Biochemist: The target is a bacterial nucleotidyltransferase: MTKLEALKKQYKKALLRFEEILAEEKNDIVRDSAIKRFEFTFDLSWKLIKAFLEEEKGIKCVSPKECFRQAYRQGIIGYDDFWLKMADWRNETVHTYGEKFADTFYEKLPAAIERFKLLKKKLLDNAGR

The starting design is a 63-residue minibinder: MSEKEKRKKKIKKLLSEYLELPPGSDEKKMYVEVFKNFLRNKTISQEDFNELLGEAIHEKKLR

Predicted structure:
């Protein structure tokens, strides 16, 4: 299995688990778990883009924002600063955060899933038949 | 069901999922960070967490 194929499999599973936790009734357990699922899926999303750009386009990128900008230039994702905002939010979650930030961020997770699903459709579904 | 009982049920479900994951996997490490946050934020006491972990381990052995 190639690195790109392994990342595609991991991303599909991570997104499925993220969707599952976000569909559950909200409480502080579900909220905190969903935020961690975002972090996990987000990290896979840009690593998947990175591997795709390197293997299919010969383009290198070394940070989430750089990879998202290159993905836009290559037609993999649409123009959407939300990808860049997610990178900022991911950086903020590296540190301990309070319940107010967690509740505010939780409300943004459905929009994050929408972007992750579009990326899946572009790289996994369309390429795979 | 009380709020405390709902918390315990959810945490035990997460513990059961955690126990099924391969040692050293990134997803298993993610669960560890989730549990550390619950303890740090006092979402669950250490005593209650240890009890739930023991229950999840026992139930896994019975499967």
């Amino acid at each position: 299995m190639t690195k790109l194929e392994a990342l595609k499999k991991q991303y599909k599973k991570a997104l499925l688990r993220f969707e599952e936790i976000l569909a559950e009734e909200k409480n502080d357990i579900v909220r905190d778990s969903a935020i961690k699922r975002f972090e996990f899926t987000f990290d896979l999303s840009w690593k998947l883009i990175k591997a795709f750009l390197e293997e299919e386009k010969g383009i290198k990128c070394v940070s989430p924002k750089e990879c998202f900008r290159q993905a836009y230039r290559q037609g993999i994702i649409g123009y959407d600063d939300f990808w860049l905002k997610m990178a900022d939010w991911r950086n903020e979650t590296v540190h301990t955060y309070g319940e107010k930030f967690a509740d505010t961020f939780y409300e943004k997770l459905p929009a994050a899933i929408e972007r992750f699903k579009l990326l899946k459709k572009k790289l996994l579904d369309n390429a795979g038949r | 069901m009380s709020e405390k009982e709902k918390r315990k049920k959810k945490i035990k479900k997460l513990l059961s999922e955690y126990l099924e994951l391969p040692p050293g996997s990134d997803e298993k490490k993610m669960y560890v960070e989730v549990f550390k946050n619950f303890l740090r934020n006092k979402t669950i006491s250490q005593e209650d967490f240890n009890e739930l972990l023991g229950e999840a381990i026992h139930e896994k052995k019975l499967r």

How does it sit?

Structural biologist: Every structure and binding effect here is computed, not measured. On binder helix 1, R7, K10 and I11 surround target I29, and basic side chains pair with target E24 and D28. Helix 2 lies against target K36, R37 and F40. Each step makes swaps in the reference, the best design so far.

Biochemist: Take D26L/E27W on helix 2. Both original residues touch target F40, and E27 forms salt bridges with target K13, R17 and R37. Would this impair recognition?

Structural biologist: Yes, predicted recognition is greatly impaired, so the reference stays. No reliable pose emerges. Removing acids beside a basic patch may contribute, as may tryptophan's bulk.

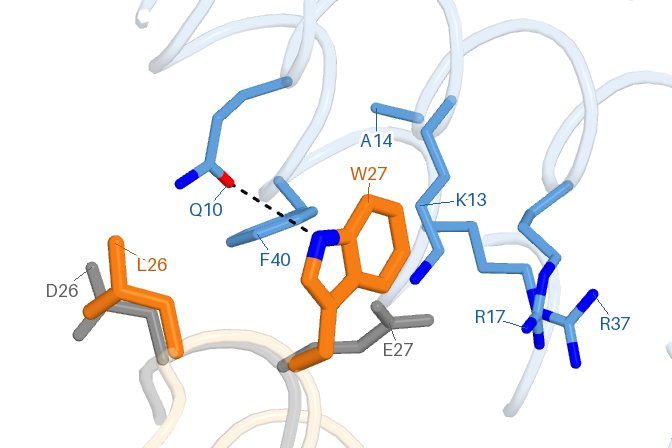
D26L/E27W near target K13, R17, R37 and F40, with old side chains gray, new ones orange and target residues blue. Each close-up shows one of several predicted models, with close polar atoms joined by dashes; the text goes by what most predictions agree on, which may be fewer bonds.

Biochemist: Does E17V/E27W make it stick better? Binder E17, on helix 1, pairs with target R17, as E27 does.

Structural biologist: No, predicted binding is far worse, and both swaps are dropped. The binder's placement is uncertain, but neither new side chain could balance that arginine's charge.

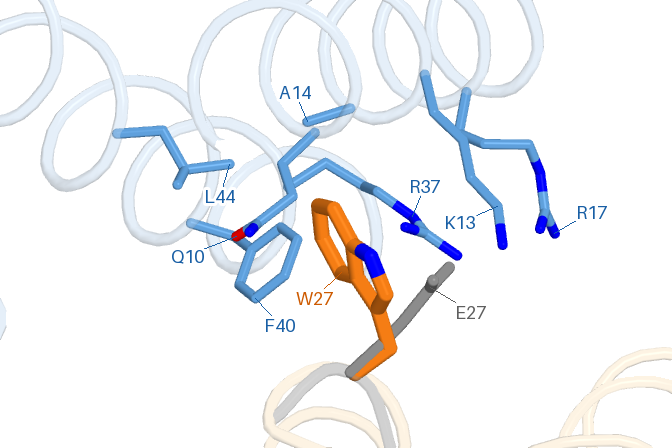
E27W overlaid on the reference pose, near target K13, R17, R37 and F40.

Biochemist: What's the verdict on L62A? That helix 3 leucine has no lasting target contact.

Structural biologist: Indifferent: no real predicted change, so leucine stays. Alanine makes no lasting contact either, which probably explains it.

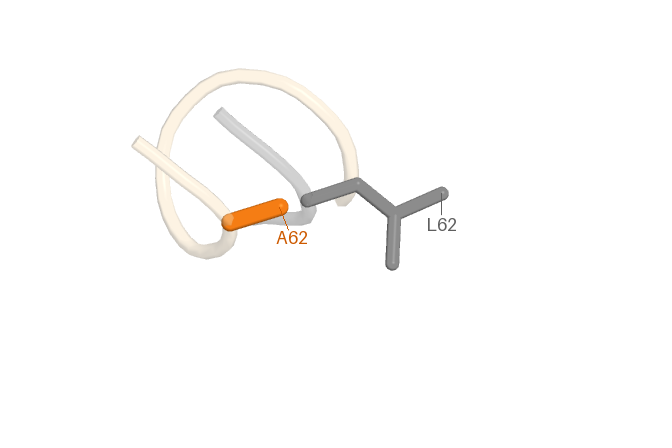
L62A, with no target residue close enough to draw.

Biochemist: Binder K10 pairs with target E24 and rests against I29 and V30. K10Y would impair recognition. True?

Structural biologist: True, the predicted loss is large, and the swap is discarded. Without a dependable pose, I can only suggest that a rigid ring fits poorly here.

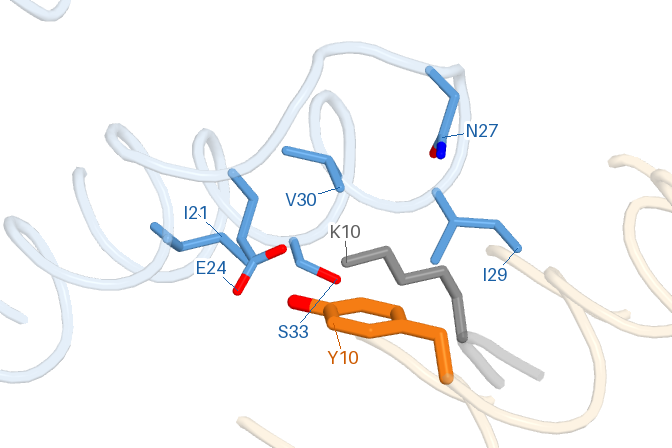
K10Y among target I21, E24, I29 and V30.

Biochemist: Does E27W/T43M improve binding? E27 faces the target's basic patch, while T43, in a binder loop, touches target I29.

Structural biologist: No, computed binding is much worse, with no settled pose, and neither is kept. Tryptophan is the recurring suspect, though it never appears alone.

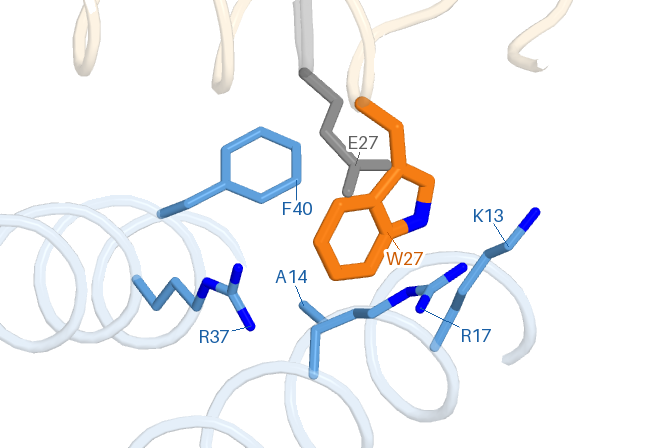
E27W beside target K13, R17, R37 and F40.

Biochemist: And the verdict on D26P/F38L? On helix 2, D26 touches target F40 and F38 touches target I29.

Structural biologist: Predicted binding hardly moves, so the reference stands. Both replacements keep those partners. Binder E33 gains contact with target K36 while binder R7 loses its bridge to target D28, changes that may offset each other.

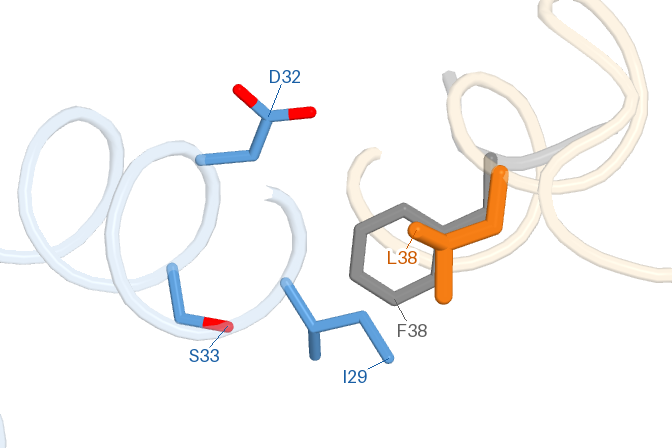
F38L near target I29, D32 and S33.

Biochemist: E27L/F38L changes the acid at the target's basic patch and the ring against target I29. Would recognition suffer?

Structural biologist: Yes, it is predicted to weaken, and the pair is dropped. No trustworthy pose results. Since F38L is tolerated alongside D26P, suspicion falls on E27L.

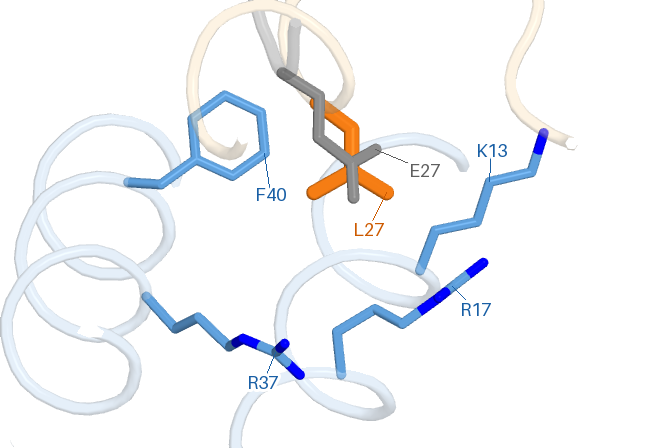
E27L facing target K13, R17, R37 and F40.

Biochemist: Binder E33, on helix 2, only grazes target K36. Does E33D tighten binding?

Structural biologist: No, predicted binding stays roughly where it was, and glutamate remains. Aspartate rests against K36, but keeping the same charge apparently changes little.

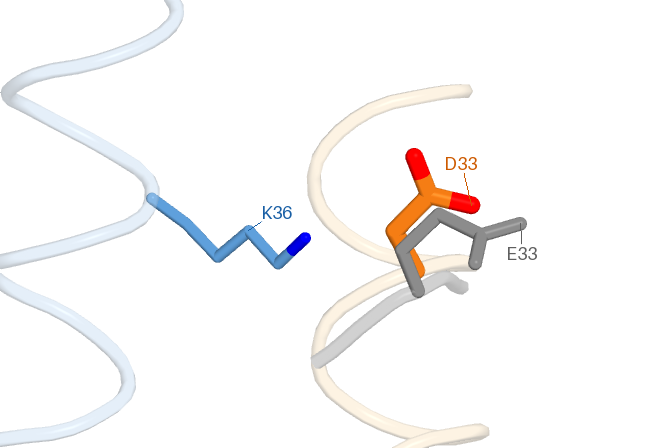
E33D beside target K36.

Biochemist: What about E27F alone, replacing the glutamate that bridges to target K13, R17 and R37?

Structural biologist: No real change is predicted, so E27 stays. The ring lies against target K13, A14, R17 and F40, while binder E17 switches its bridge from target R17 to R37. Packing seems to compensate for the lost charge, so an acid is not essential here.

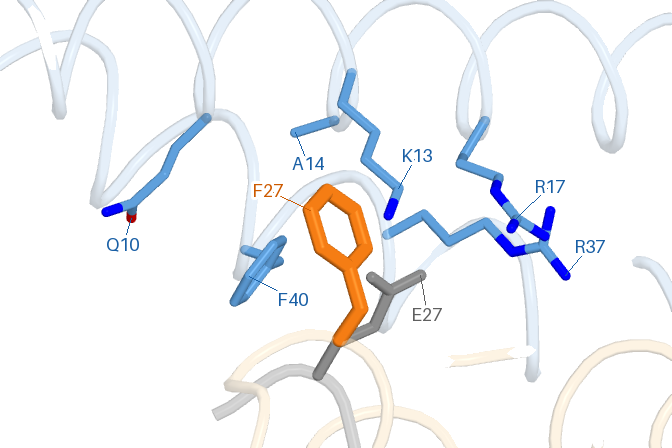
E27F among target K13, A14, R17, R37 and F40.

Biochemist: T43S removes a methyl group from the loop residue touching target I29. It would impair recognition. True?

Structural biologist: Not true; predicted recognition improves greatly, and this becomes the reference. Serine hydrogen-bonds to target D28. Binder K6 and E33 gain bridges to target E25 and K36, respectively, though binder E27 loses its bridge to target R17. The smaller side chain may let the binder settle differently.

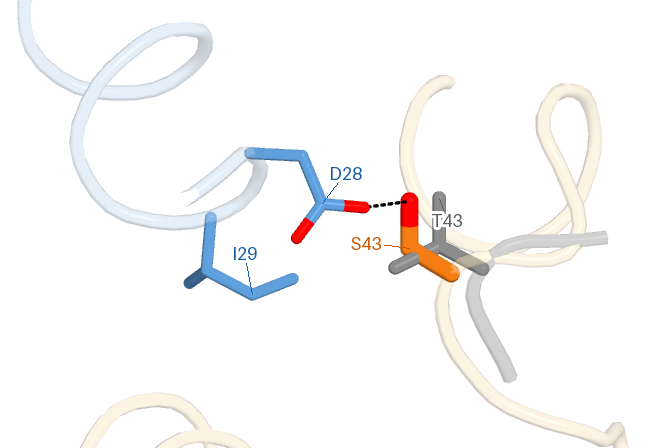
T43S beside target D28 and I29.

Biochemist: Binder I11 also leans on target I29. Does I11F make it stick better?

Structural biologist: No, modelled binding is far worse, and the reference holds. Phenylalanine still touches I29, while binder R7 loses its packing there and binder E27 leaves target F40. Other contacts form, so the cause is unclear; the ring may sit awkwardly among its present neighbors.

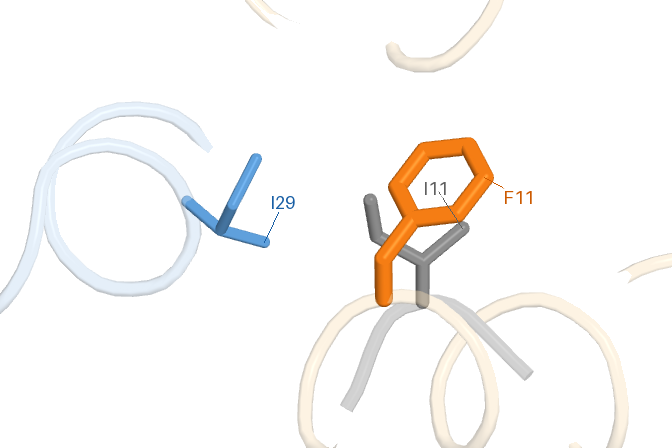
I11F next to target I29.

Biochemist: What's the verdict on L14N/E17D in helix 1? L14 brushes target I29 and S33, and E17 pairs with target R17.

Structural biologist: Unfavorable: much weaker predicted binding, so neither is kept. N14 skims S33 and D17 keeps the bridge, but binder E33 loses its bridge to target K36. Replacing leucine with a polar residue or shortening the acid could disturb the fit.

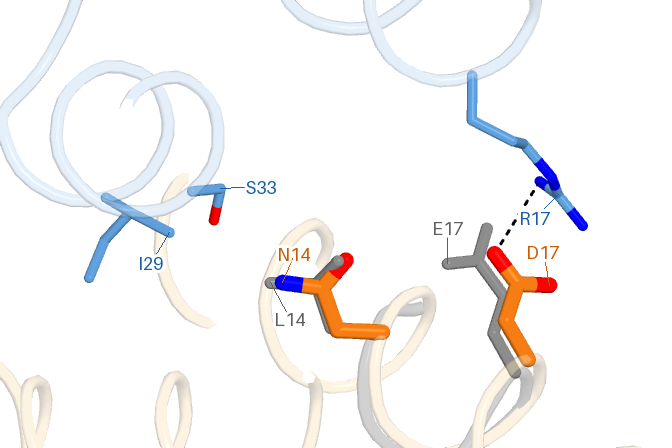
L14N/E17D near target R17, I29 and S33.

Biochemist: On helix 2, F38 contacts target I29, and N41 just reaches target D32 and E99. Would F38I/N41G impair recognition?

Structural biologist: Yes, predicted recognition falls, and both are set aside. Isoleucine still meets I29, glycine has no stable contact, and binder K10 slips off I29. Both new residues favor helices less than alanine or leucine does, so the helix may loosen.

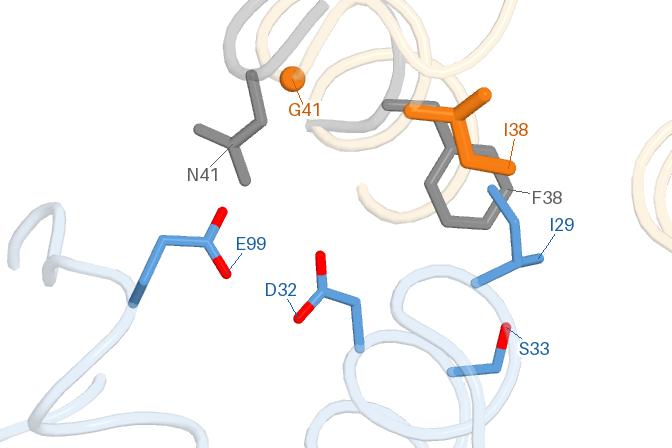
F38I/N41G with target I29, D32, S33 and E99.

Biochemist: Does M30L/F38L strengthen binding? M30, on helix 2, nestles against target K36, R37 and F40, and F38 against target I29.

Structural biologist: No, it is predicted to be much worse, leaving the reference unchanged. Both leucines keep those partners, although binder K6 loses its bridge to target E25. The local contacts don't explain the drop; perhaps flexible methionine fits better than branched leucine.

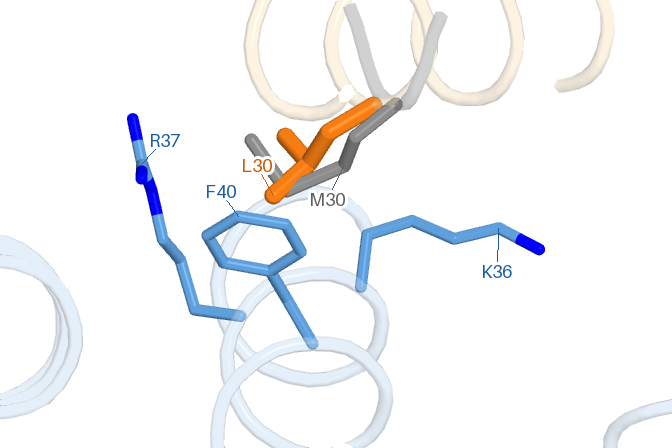
M30L against target K36, R37 and F40.

Biochemist: Your verdict on K10R/E27L? K10 contacts target E24 and I29; E27 bridges to target K13 and R37 and touches F40.

Structural biologist: Far weaker predicted binding, so both are discarded. There is no convincing pose. Arginine preserves the charge, leaving its shape or the leucine as possible causes.

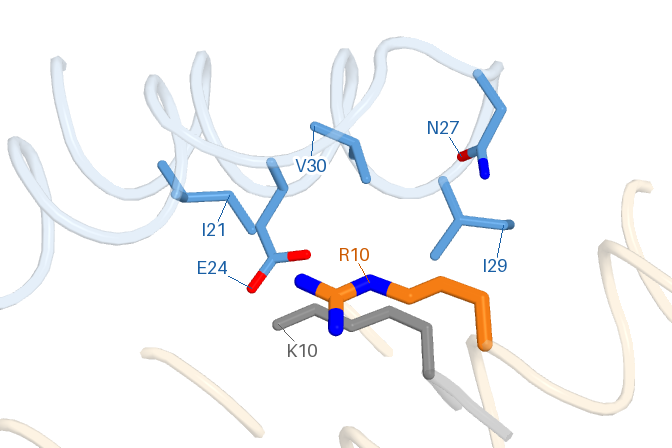
K10R near target I21, E24, I29 and V30.

Biochemist: K10I/I11F changes neighbors that both touch target I29, and K10 also bridges to target E24. Recognition would suffer. True?

Structural biologist: Not true; it is predicted to improve, and both swaps join the reference. I10 packs against target I21, E24, I29 and V30, while F11 touches I29. Isoleucine plausibly suits this largely nonpolar patch. Since I11F alone fares badly, I10 may either outweigh the ring's cost or make room for it.

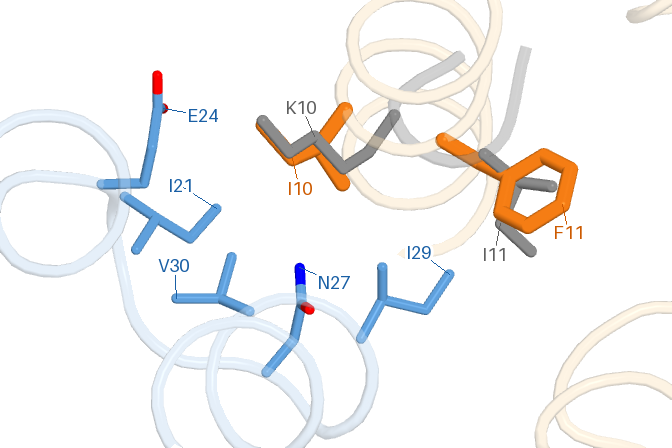
K10I/I11F among target I21, E24, I29 and V30.

Biochemist: Does E27D/V34Y help it stick? E27 meets target K13, R37 and F40, and V34, further along helix 2, touches target K36.

Structural biologist: No, expected binding is far worse, and neither carries forward. The pose is unresolved. Aspartate might not reach its partners, or tyrosine might crowd the interface.

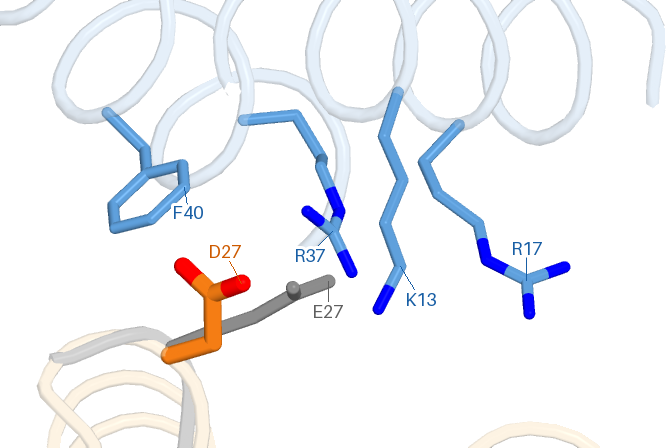
E27D overlaid on the reference pose, near target K13, R17, R37 and F40.

Biochemist: How does L14V/E27Y fare? L14 lightly brushes target I21, I29 and S33, while E27 pairs with target K13 and R37.

Structural biologist: Unfavorably: computed binding weakens, so the reference stays. Valine grazes target S33 and R37, tyrosine lies against target A14, R17 and F40, and binder M30 loses contact with R37. Phenylalanine is tolerated at position 27 in the starting design, so the added hydroxyl or the valine may be responsible.

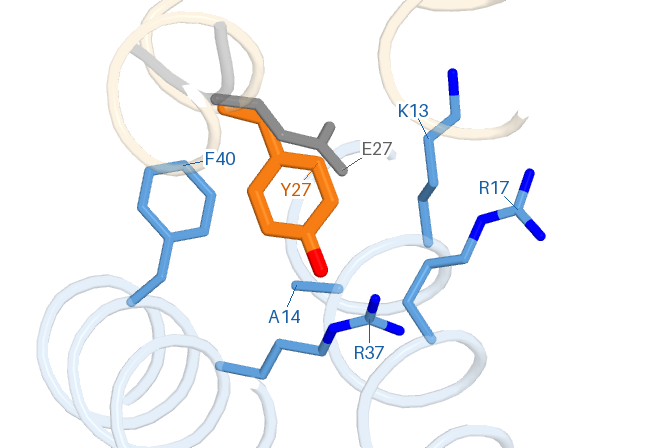
E27Y near target K13, A14, R17, R37 and F40.

Biochemist: Binder K9, on helix 1, has no regular target partner, and F38 now touches target I29 and D32. Would K9R/F38L impair recognition?

Structural biologist: No, predicted recognition improves, making this the reference. R9 bridges to target E24, L38 keeps the I29 contact, and binder K13 gains a bridge to target E20. Arginine may restore the pairing given up with K10I, but neither swap is tested alone.

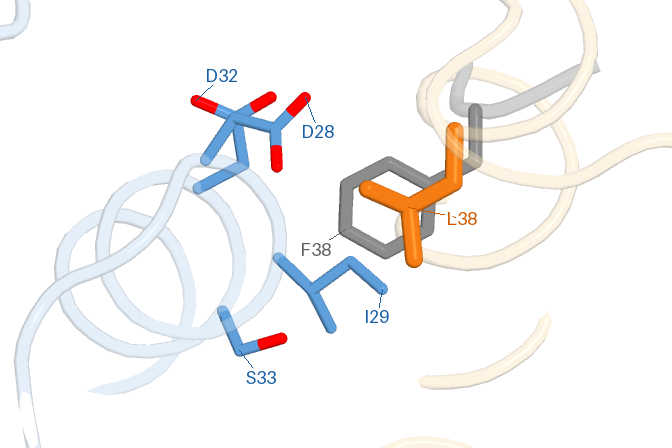
F38L beside target D28, I29, D32 and S33.

Biochemist: Which design is best overall?

Structural biologist: The one carrying K9R/K10I/I11F/F38L/T43S, with a confidently modelled interface and far better predicted binding than the start: MSEKEKRKRIFKKLLSEYLELPPGSDEKKMYVEVFKNLLRNKSISQEDFNELLGEAIHEKKLR

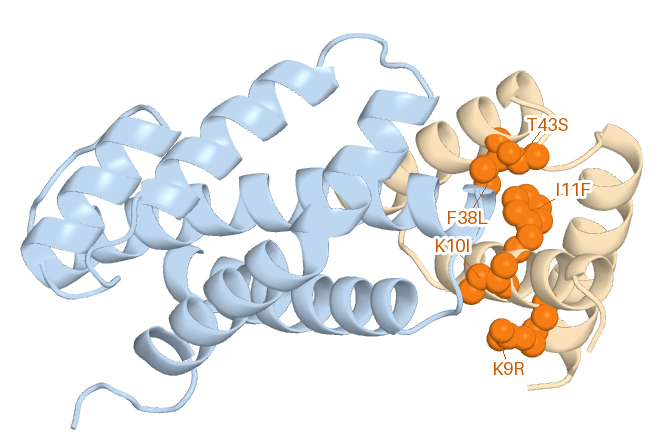
The final complex, with the target pale blue, the binder pale orange and side chains that differ from the start as orange spheres.

Biochemist: So what does this target want from a binder?

Structural biologist: The predictions favor nonpolar packing around target I29, supplied by binder I10 and L38, bordered by positive charges. Binder K6, R7, R9 and K13 pair with target E25, D28, E24 and E20, respectively. They also favor a small hydrogen-bonding residue at binder position 43, facing target D28; serine there is the only gain traced to a single swap.

Against the target's basic patch, they favor keeping binder E17 for target R17, flexible M30 for target K36, R37 and F40, Y31 to hydrogen-bond with target R37, and compact V34 beside target K36. Binder position 27 suits glutamate and tolerates phenylalanine.

They disfavor tyrosine at binder position 10, and F11 without I10. Designs with tryptophan, leucine, aspartate or tyrosine at 27, or with L14, M30 or N41 replaced, also lose predicted binding, though those swaps all come in pairs, so individual blame remains uncertain.